Mutating a nanobody against an anti-sigma factor antagonist

The starting design was a 120-residue nanobody set against a mostly helical face of its target, an anti-sigma factor antagonist from Streptomycetaceae.

Target: MFSVEVRQEERGTVLVLRGELDFDSAVQLDEAGHRGPGAAASGPVVVDLAALTFCDSSGISALLRLYRDLSAQGRALRLAAVPPTVRRLFTLTGLDQIFTVHADVHEALAAAPAGPDTAPGAGAPAPQNRKESA

Starting nanobody: EVQLVESGGGVVQPGGSLRLSCAASGFTFIIYDMSWVRQAPGKGPEWVSSIDPLGSDTYYADSVKGRFTISRDNSKNTLYLQMNSLRPEDTALYYCAREITYGGYELEKSSQGTLVTVSS

Numbering is sequential along each chain, without an antibody scheme. All structures and binding outcomes here were computed, not measured.

The binder's Ile31 and Tyr32 lay against target Arg68, and its Asp33 formed a salt bridge with target Arg65. Binder Asp52, Ser56 and Asp57 hydrogen-bonded to target Ser61, Ser57 and Ser58, respectively, while binder Pro53 and Leu54 met target Leu64.

1. The first mutant had tyrosine in place of Asp52, the partner of target Ser61, and asparagine in place of Glu106, which grazed target Pro125. It was predicted to bind far more loosely than the starting design. No reliable pose emerged, possibly because the ring crowded the target helix.

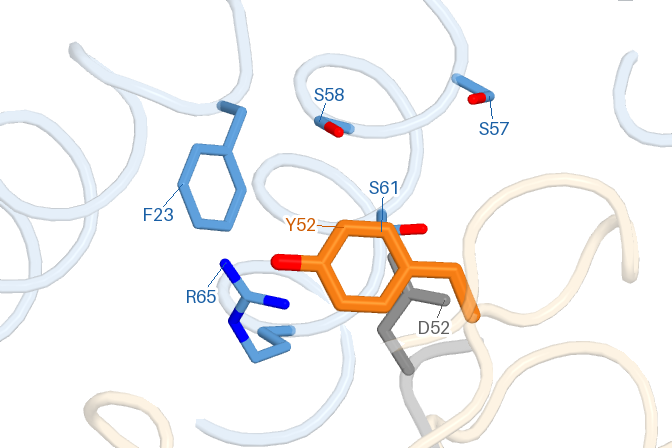
Tyrosine in place of Asp52 near target Ser61 and Arg65, with the old side chain gray, the new one orange and target residues blue. The close-ups each come from a single predicted structure, whose polar contacts are dashed; only those that persist from model to model count as bonds in the text.

2. Tyrosine in place of Asp52 was next paired with histidine in place of Ser56, altering the hydrogen-bond partners of target Ser61 and Ser57. Modelling gave a large loss in affinity. The pose was again uncertain, casting suspicion on the shared tyrosine.

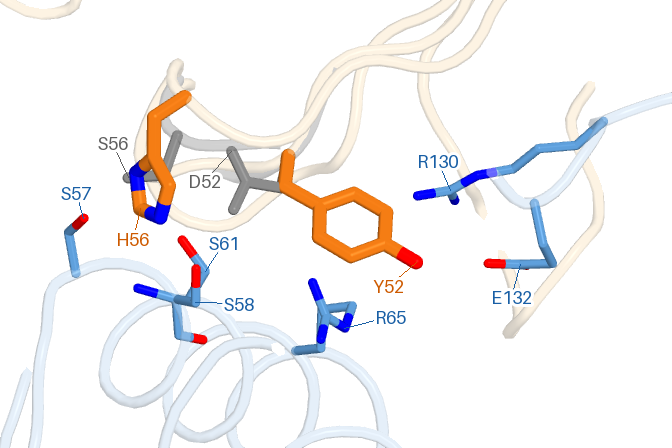
Tyrosine and histidine in place of Asp52 and Ser56, overlaid on the earlier pose near target Ser57 and Ser61.

3. Lysine went in place of Ile100, which brushed target Arg68 and Asp69, and threonine in place of Tyr102, which rested on target Asp30. The mutant was predicted to outperform the starting design, and both mutations were kept. Lys100 stayed peripheral, while Thr102 hydrogen-bonded to target Arg68. A short hydroxyl-bearing side chain may suit this charged patch, although neither mutation was tested alone.

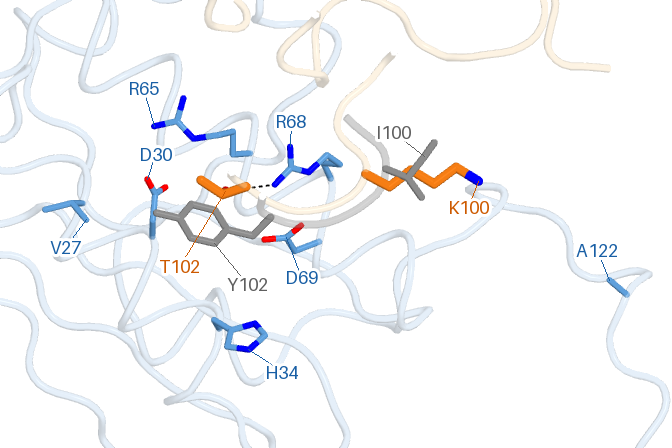
Lysine and threonine in place of Ile100 and Tyr102, near target Asp30, Arg68 and Asp69.

4. Threonine in place of Ser56 and tyrosine in place of Thr102 changed residues hydrogen-bonded to target Ser57 and Arg68, respectively. Computed binding was weaker than for the best design so far. In a shifted pose, Thr56 kept its bond, while Tyr102 traded its bond for packing against target Asp30, Glu31 and His34, perhaps a poor exchange.

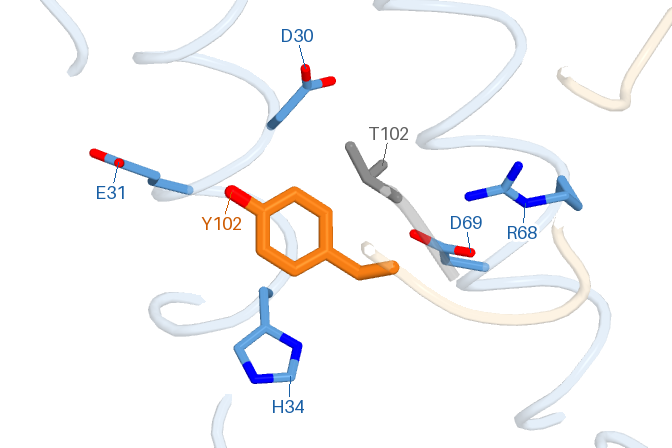
Tyrosine in place of Thr102 near target Asp30, Glu31 and His34, with the old binder overlaid on the new pose.

5. This mutant carried tryptophan in place of Ile31, which contacted target Tyr67 and Arg68, and glutamate in place of Thr101, which skimmed that arginine. Predicted binding was far looser. Without a dependable pose, one can only suggest that the indole was too bulky or that the acid was repelled by target Asp69.

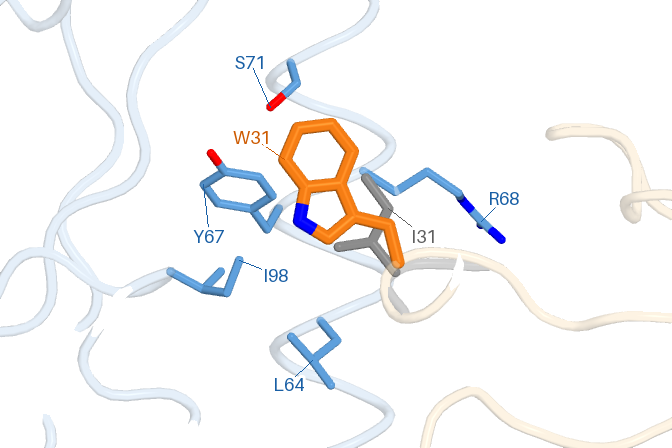
Tryptophan in place of Ile31, overlaid on the earlier pose near target Tyr67 and Arg68.

6. Aspartate in place of Ile31 and valine in place of Tyr32 altered two residues lying against target Arg68. The computed affinity fell sharply, and the binder could not be placed with confidence. An acid near the arginine apparently could not make up for reduced aliphatic and aromatic surface.

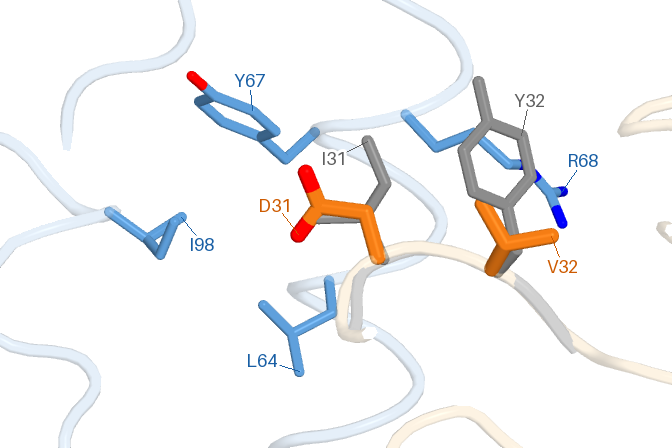
Aspartate and valine in place of Ile31 and Tyr32, overlaid on the earlier pose near target Tyr67 and Arg68.

7. Phenylalanine went in place of Tyr32, which leaned on target Arg68, and aspartate in place of Glu99, which shared a backbone hydrogen bond with it. The mutant was expected to underperform the best design so far. Phe32 preserved the packing, but the shorter Asp99 hardly reached the arginine, so the missing bond may have mattered.

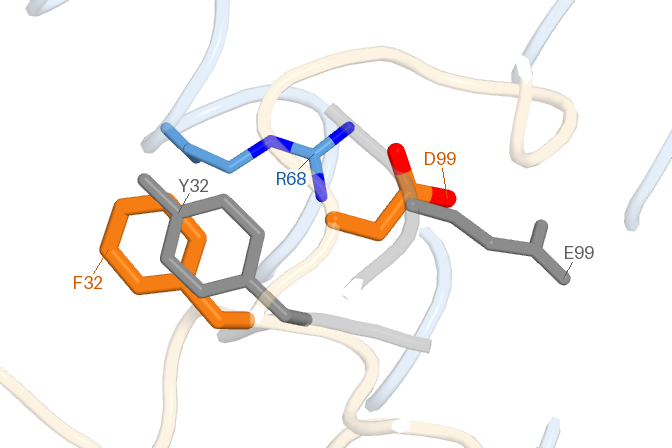
Phenylalanine and aspartate in place of Tyr32 and Glu99, beside target Arg68.

8. Next came valine in place of Pro53, which nestled against target Ser61, Leu64 and Arg65, and alanine in place of Lys100, which grazed target Arg68 and Asp69. The modelled binder bound far more weakly, with no trustworthy pose. Proline restricts the backbone and may have held its loop in shape.

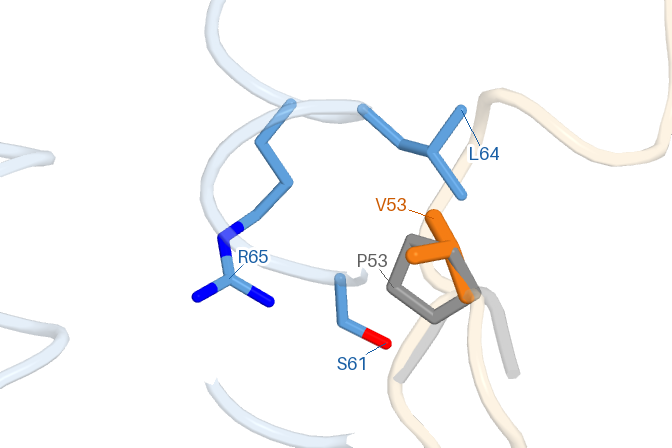
Valine in place of Pro53, overlaid on the earlier pose near target Ser61, Leu64 and Arg65.

9. Valine in place of Ile30, which touched target Leu95, accompanied glutamine in place of Asp52, the partner of target Ser61. The prediction was much looser binding. The pose was unresolved, but the result fit the idea of limited room at binder position 52.

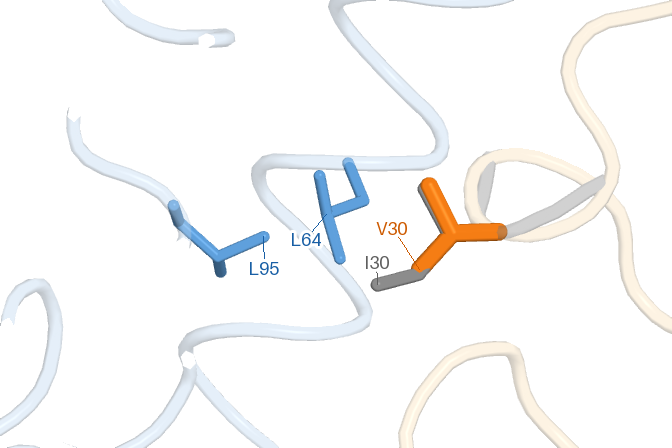
Valine in place of Ile30, overlaid on the earlier pose near target Leu64 and Leu95.

10. Tryptophan went in place of Tyr32, beside target Arg68, and methionine in place of Leu54, which contacted target Ser57, Ile60 and Leu64. Modelling gave a gain in affinity, and both were carried forward. Trp32 stayed against the arginine, while Met54 kept leucine's contacts, including a backbone hydrogen bond to target Ser61, and added packing on that serine. Binder Asp33 gained a salt bridge to target Arg68 as binder Glu99 and Thr102 lost their bonds to it, and binder Thr101 engaged target His34 and Asp69. The broader ring, the flexible methionine or both may have improved the fit.

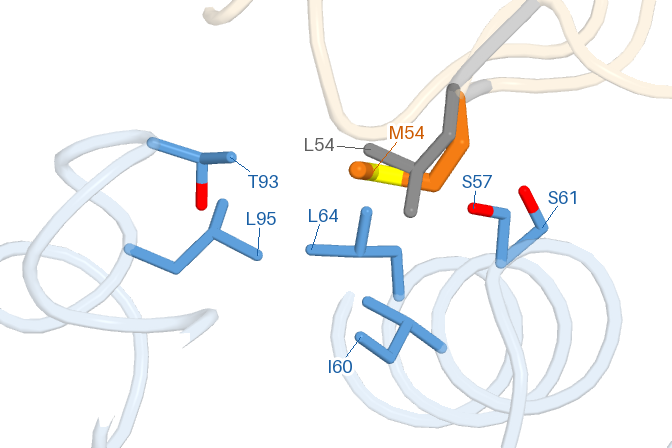
Methionine in place of Leu54 near target Ile60, Ser61 and Leu64, with the old binder overlaid on the new pose.

11. Asparagine in place of Pro53, which sat on target Ser61, Leu64 and Arg65, came with aspartate in place of Glu106, which brushed target Ala124. The mutant was predicted to fall far short of the best design so far. Asn53 hydrogen-bonded to target Ser61, but the pose moved and binder Asp33 lost its bridge to target Arg68. The new bonds seemingly did not repay that disruption.

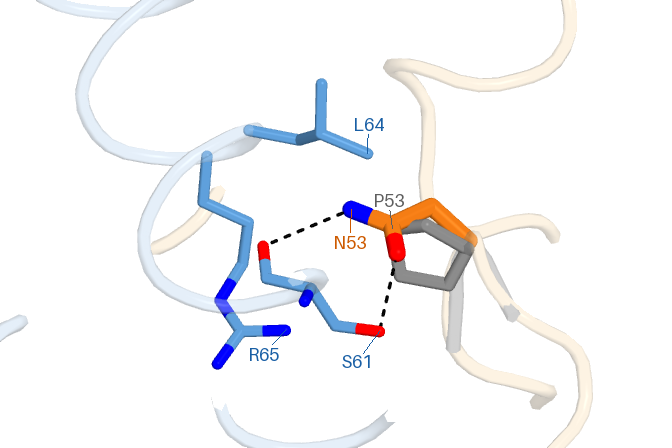
Asparagine in place of Pro53 near target Ser61 and Leu64, with the old binder overlaid on the new pose.

12. Valine in place of Pro53, on the same target helix, was combined with proline in place of Gly104, which had no lasting target contact. Computed binding was much weaker, and the pose uncertain. Every replacement of Pro53 had now fared badly, suggesting a need for its ring, though each came with another mutation.

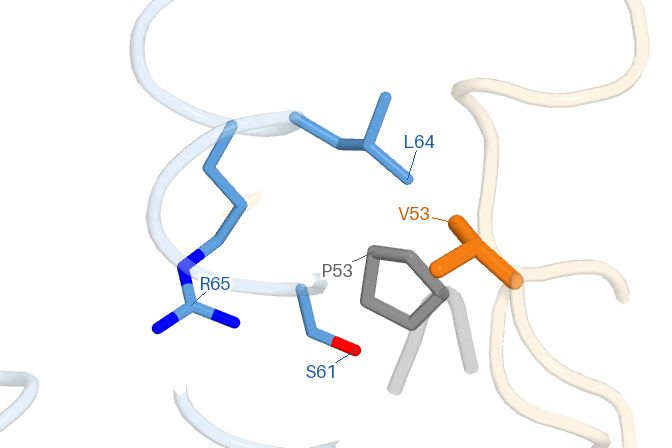
Valine in place of Pro53, near target Ser61, Leu64 and Arg65.

13. Tyrosine went in place of Trp32, which lay on target Arg68, and tryptophan in place of Asp33, which bridged to target Arg65 and Arg68. Binding was expected to be far looser, and no convincing pose appeared. Since tyrosine had served at position 32 earlier, exchanging the acid for a bulky ring was the likelier cause.

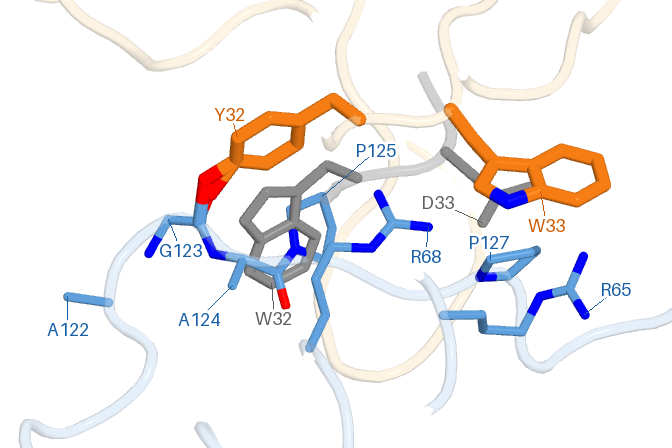
Tyrosine and tryptophan in place of Trp32 and Asp33, near target Arg65 and Arg68.

14. This mutant had tryptophan in place of Gly104, which lacked a steady partner, and serine in place of Glu106, which skimmed target Ala124. It showed a loss in predicted affinity. Neither new residue held onto the target, and binder Thr101 stopped packing against target Asp69, hinting at an indirect effect on loop shape.

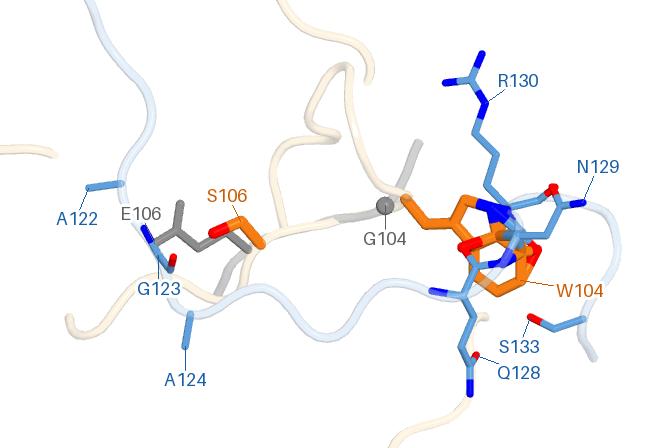
Tryptophan and serine in place of Gly104 and Glu106, near target Ala124 and Gln128.

15. Asparagine in place of Phe27, which made no consistent target contact, joined serine in place of Asp52, the partner of target Ser61. The mutant was predicted to roughly match the best design so far and was not kept. The pose shifted, Ser52 only grazed target Ser61 and Arg65, and binder Thr101 let go of target His34 and Asp69. These contacts do not explain the tie, though a small residue may fit position 52 more easily than a large one.

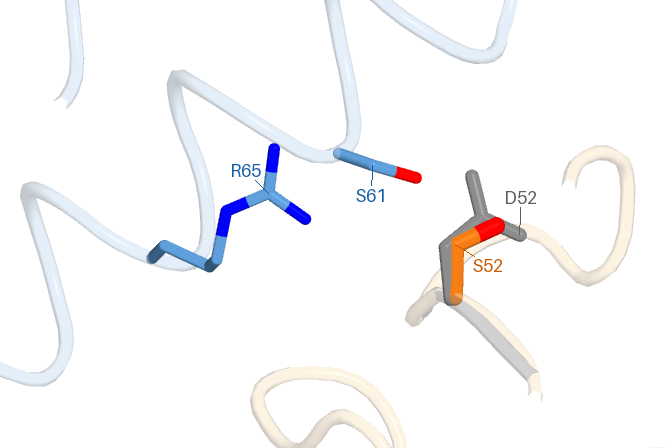
Serine in place of Asp52 near target Ser61 and Arg65, with the old binder overlaid on the new pose.

16. Glutamate went in place of Asp52, bonded to target Ser61, and tyrosine in place of Thr101, which touched target His34 and hydrogen-bonded to target Asp69. Modelled binding was far weaker. The pose moved and both bonds vanished, although Tyr101 reached target Pro127 and Gln128. Glutamate kept the charge, so its extra length may have been the difficulty at position 52.

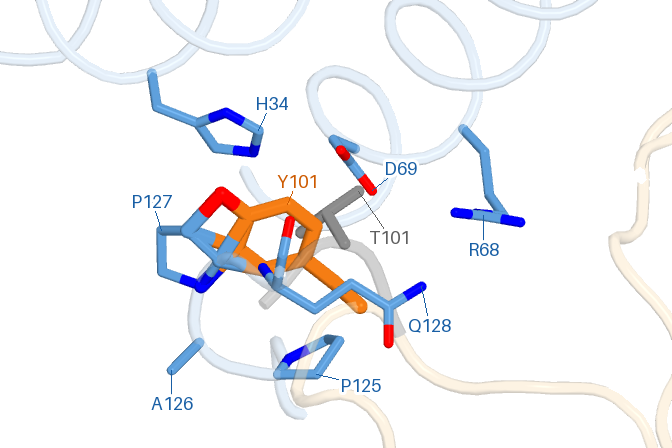
Tyrosine in place of Thr101, near target His34, Asp69, Pro127 and Gln128.

17. Threonine in place of Ile31, which contacted target Tyr67, Arg68 and Ile98, was paired with phenylalanine in place of Tyr59, which brushed target Phe23. The mutant was predicted to bind more tightly, and both mutations were kept. In a shifted pose, Thr31 lay against target Leu64, Tyr67 and Arg68, with a backbone hydrogen bond to the arginine, and Phe59 packed against target Phe23. Binder Met54 took over target Leu95 from binder Ile30, while binder Asp33 lost its bridge to target Arg68. The smaller residue at 31 or the more hydrophobic ring at 59 may have allowed better seating.

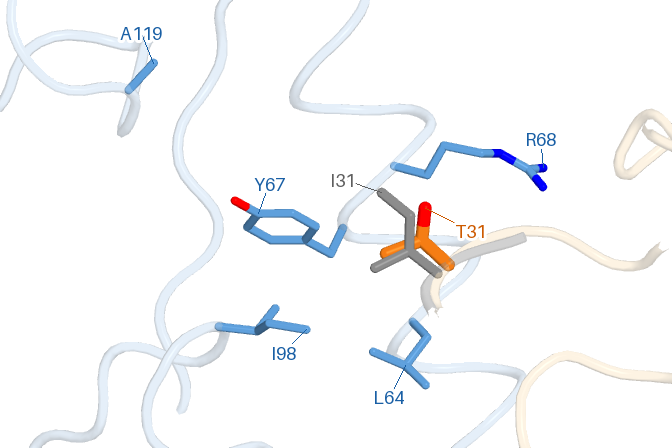
Threonine in place of Ile31, near target Leu64, Tyr67 and Arg68.

That mutant was the best overall, with predicted binding far better than at the start. It carried Thr31, Trp32, Met54, Phe59, Lys100 and Thr102 from mutants 3, 10 and 17.

Final nanobody: EVQLVESGGGVVQPGGSLRLSCAASGFTFITWDMSWVRQAPGKGPEWVSSIDPMGSDTFYADSVKGRFTISRDNSKNTLYLQMNSLRPEDTALYYCAREKTTGGYELEKSSQGTLVTVSS

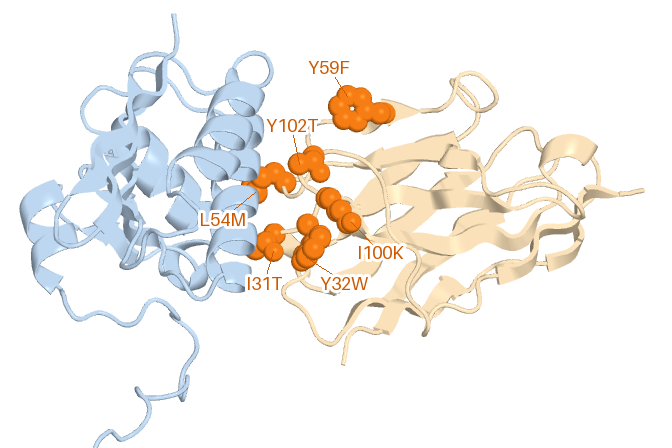
The final complex, with the target pale blue, the binder pale orange and side chains that differ from the start as orange spheres.

The predictions favor a binder that meets the target's arginines with complementary chemistry: an acid at position 33 for target Arg65, and a compact residue at 31 with a broad aromatic at 32 for target Arg68. Along the same helix, they favor a small polar residue such as aspartate at binder position 52, proline at 53, and a flexible hydrophobic chain at 54 for target Ile60, Leu64 and Leu95. At the edges, binder Asp57 and Phe59 covered target Phe23, and binder Thr101 hydrogen-bonded to target Arg68 and Asp69.

They disfavor larger residues at binder position 52, replacement of Pro53 or Asp33, tryptophan or aspartate at 31, and bulky rings at 101, 102 or 104. Because the mutations came in pairs, each single-position preference remains an inference.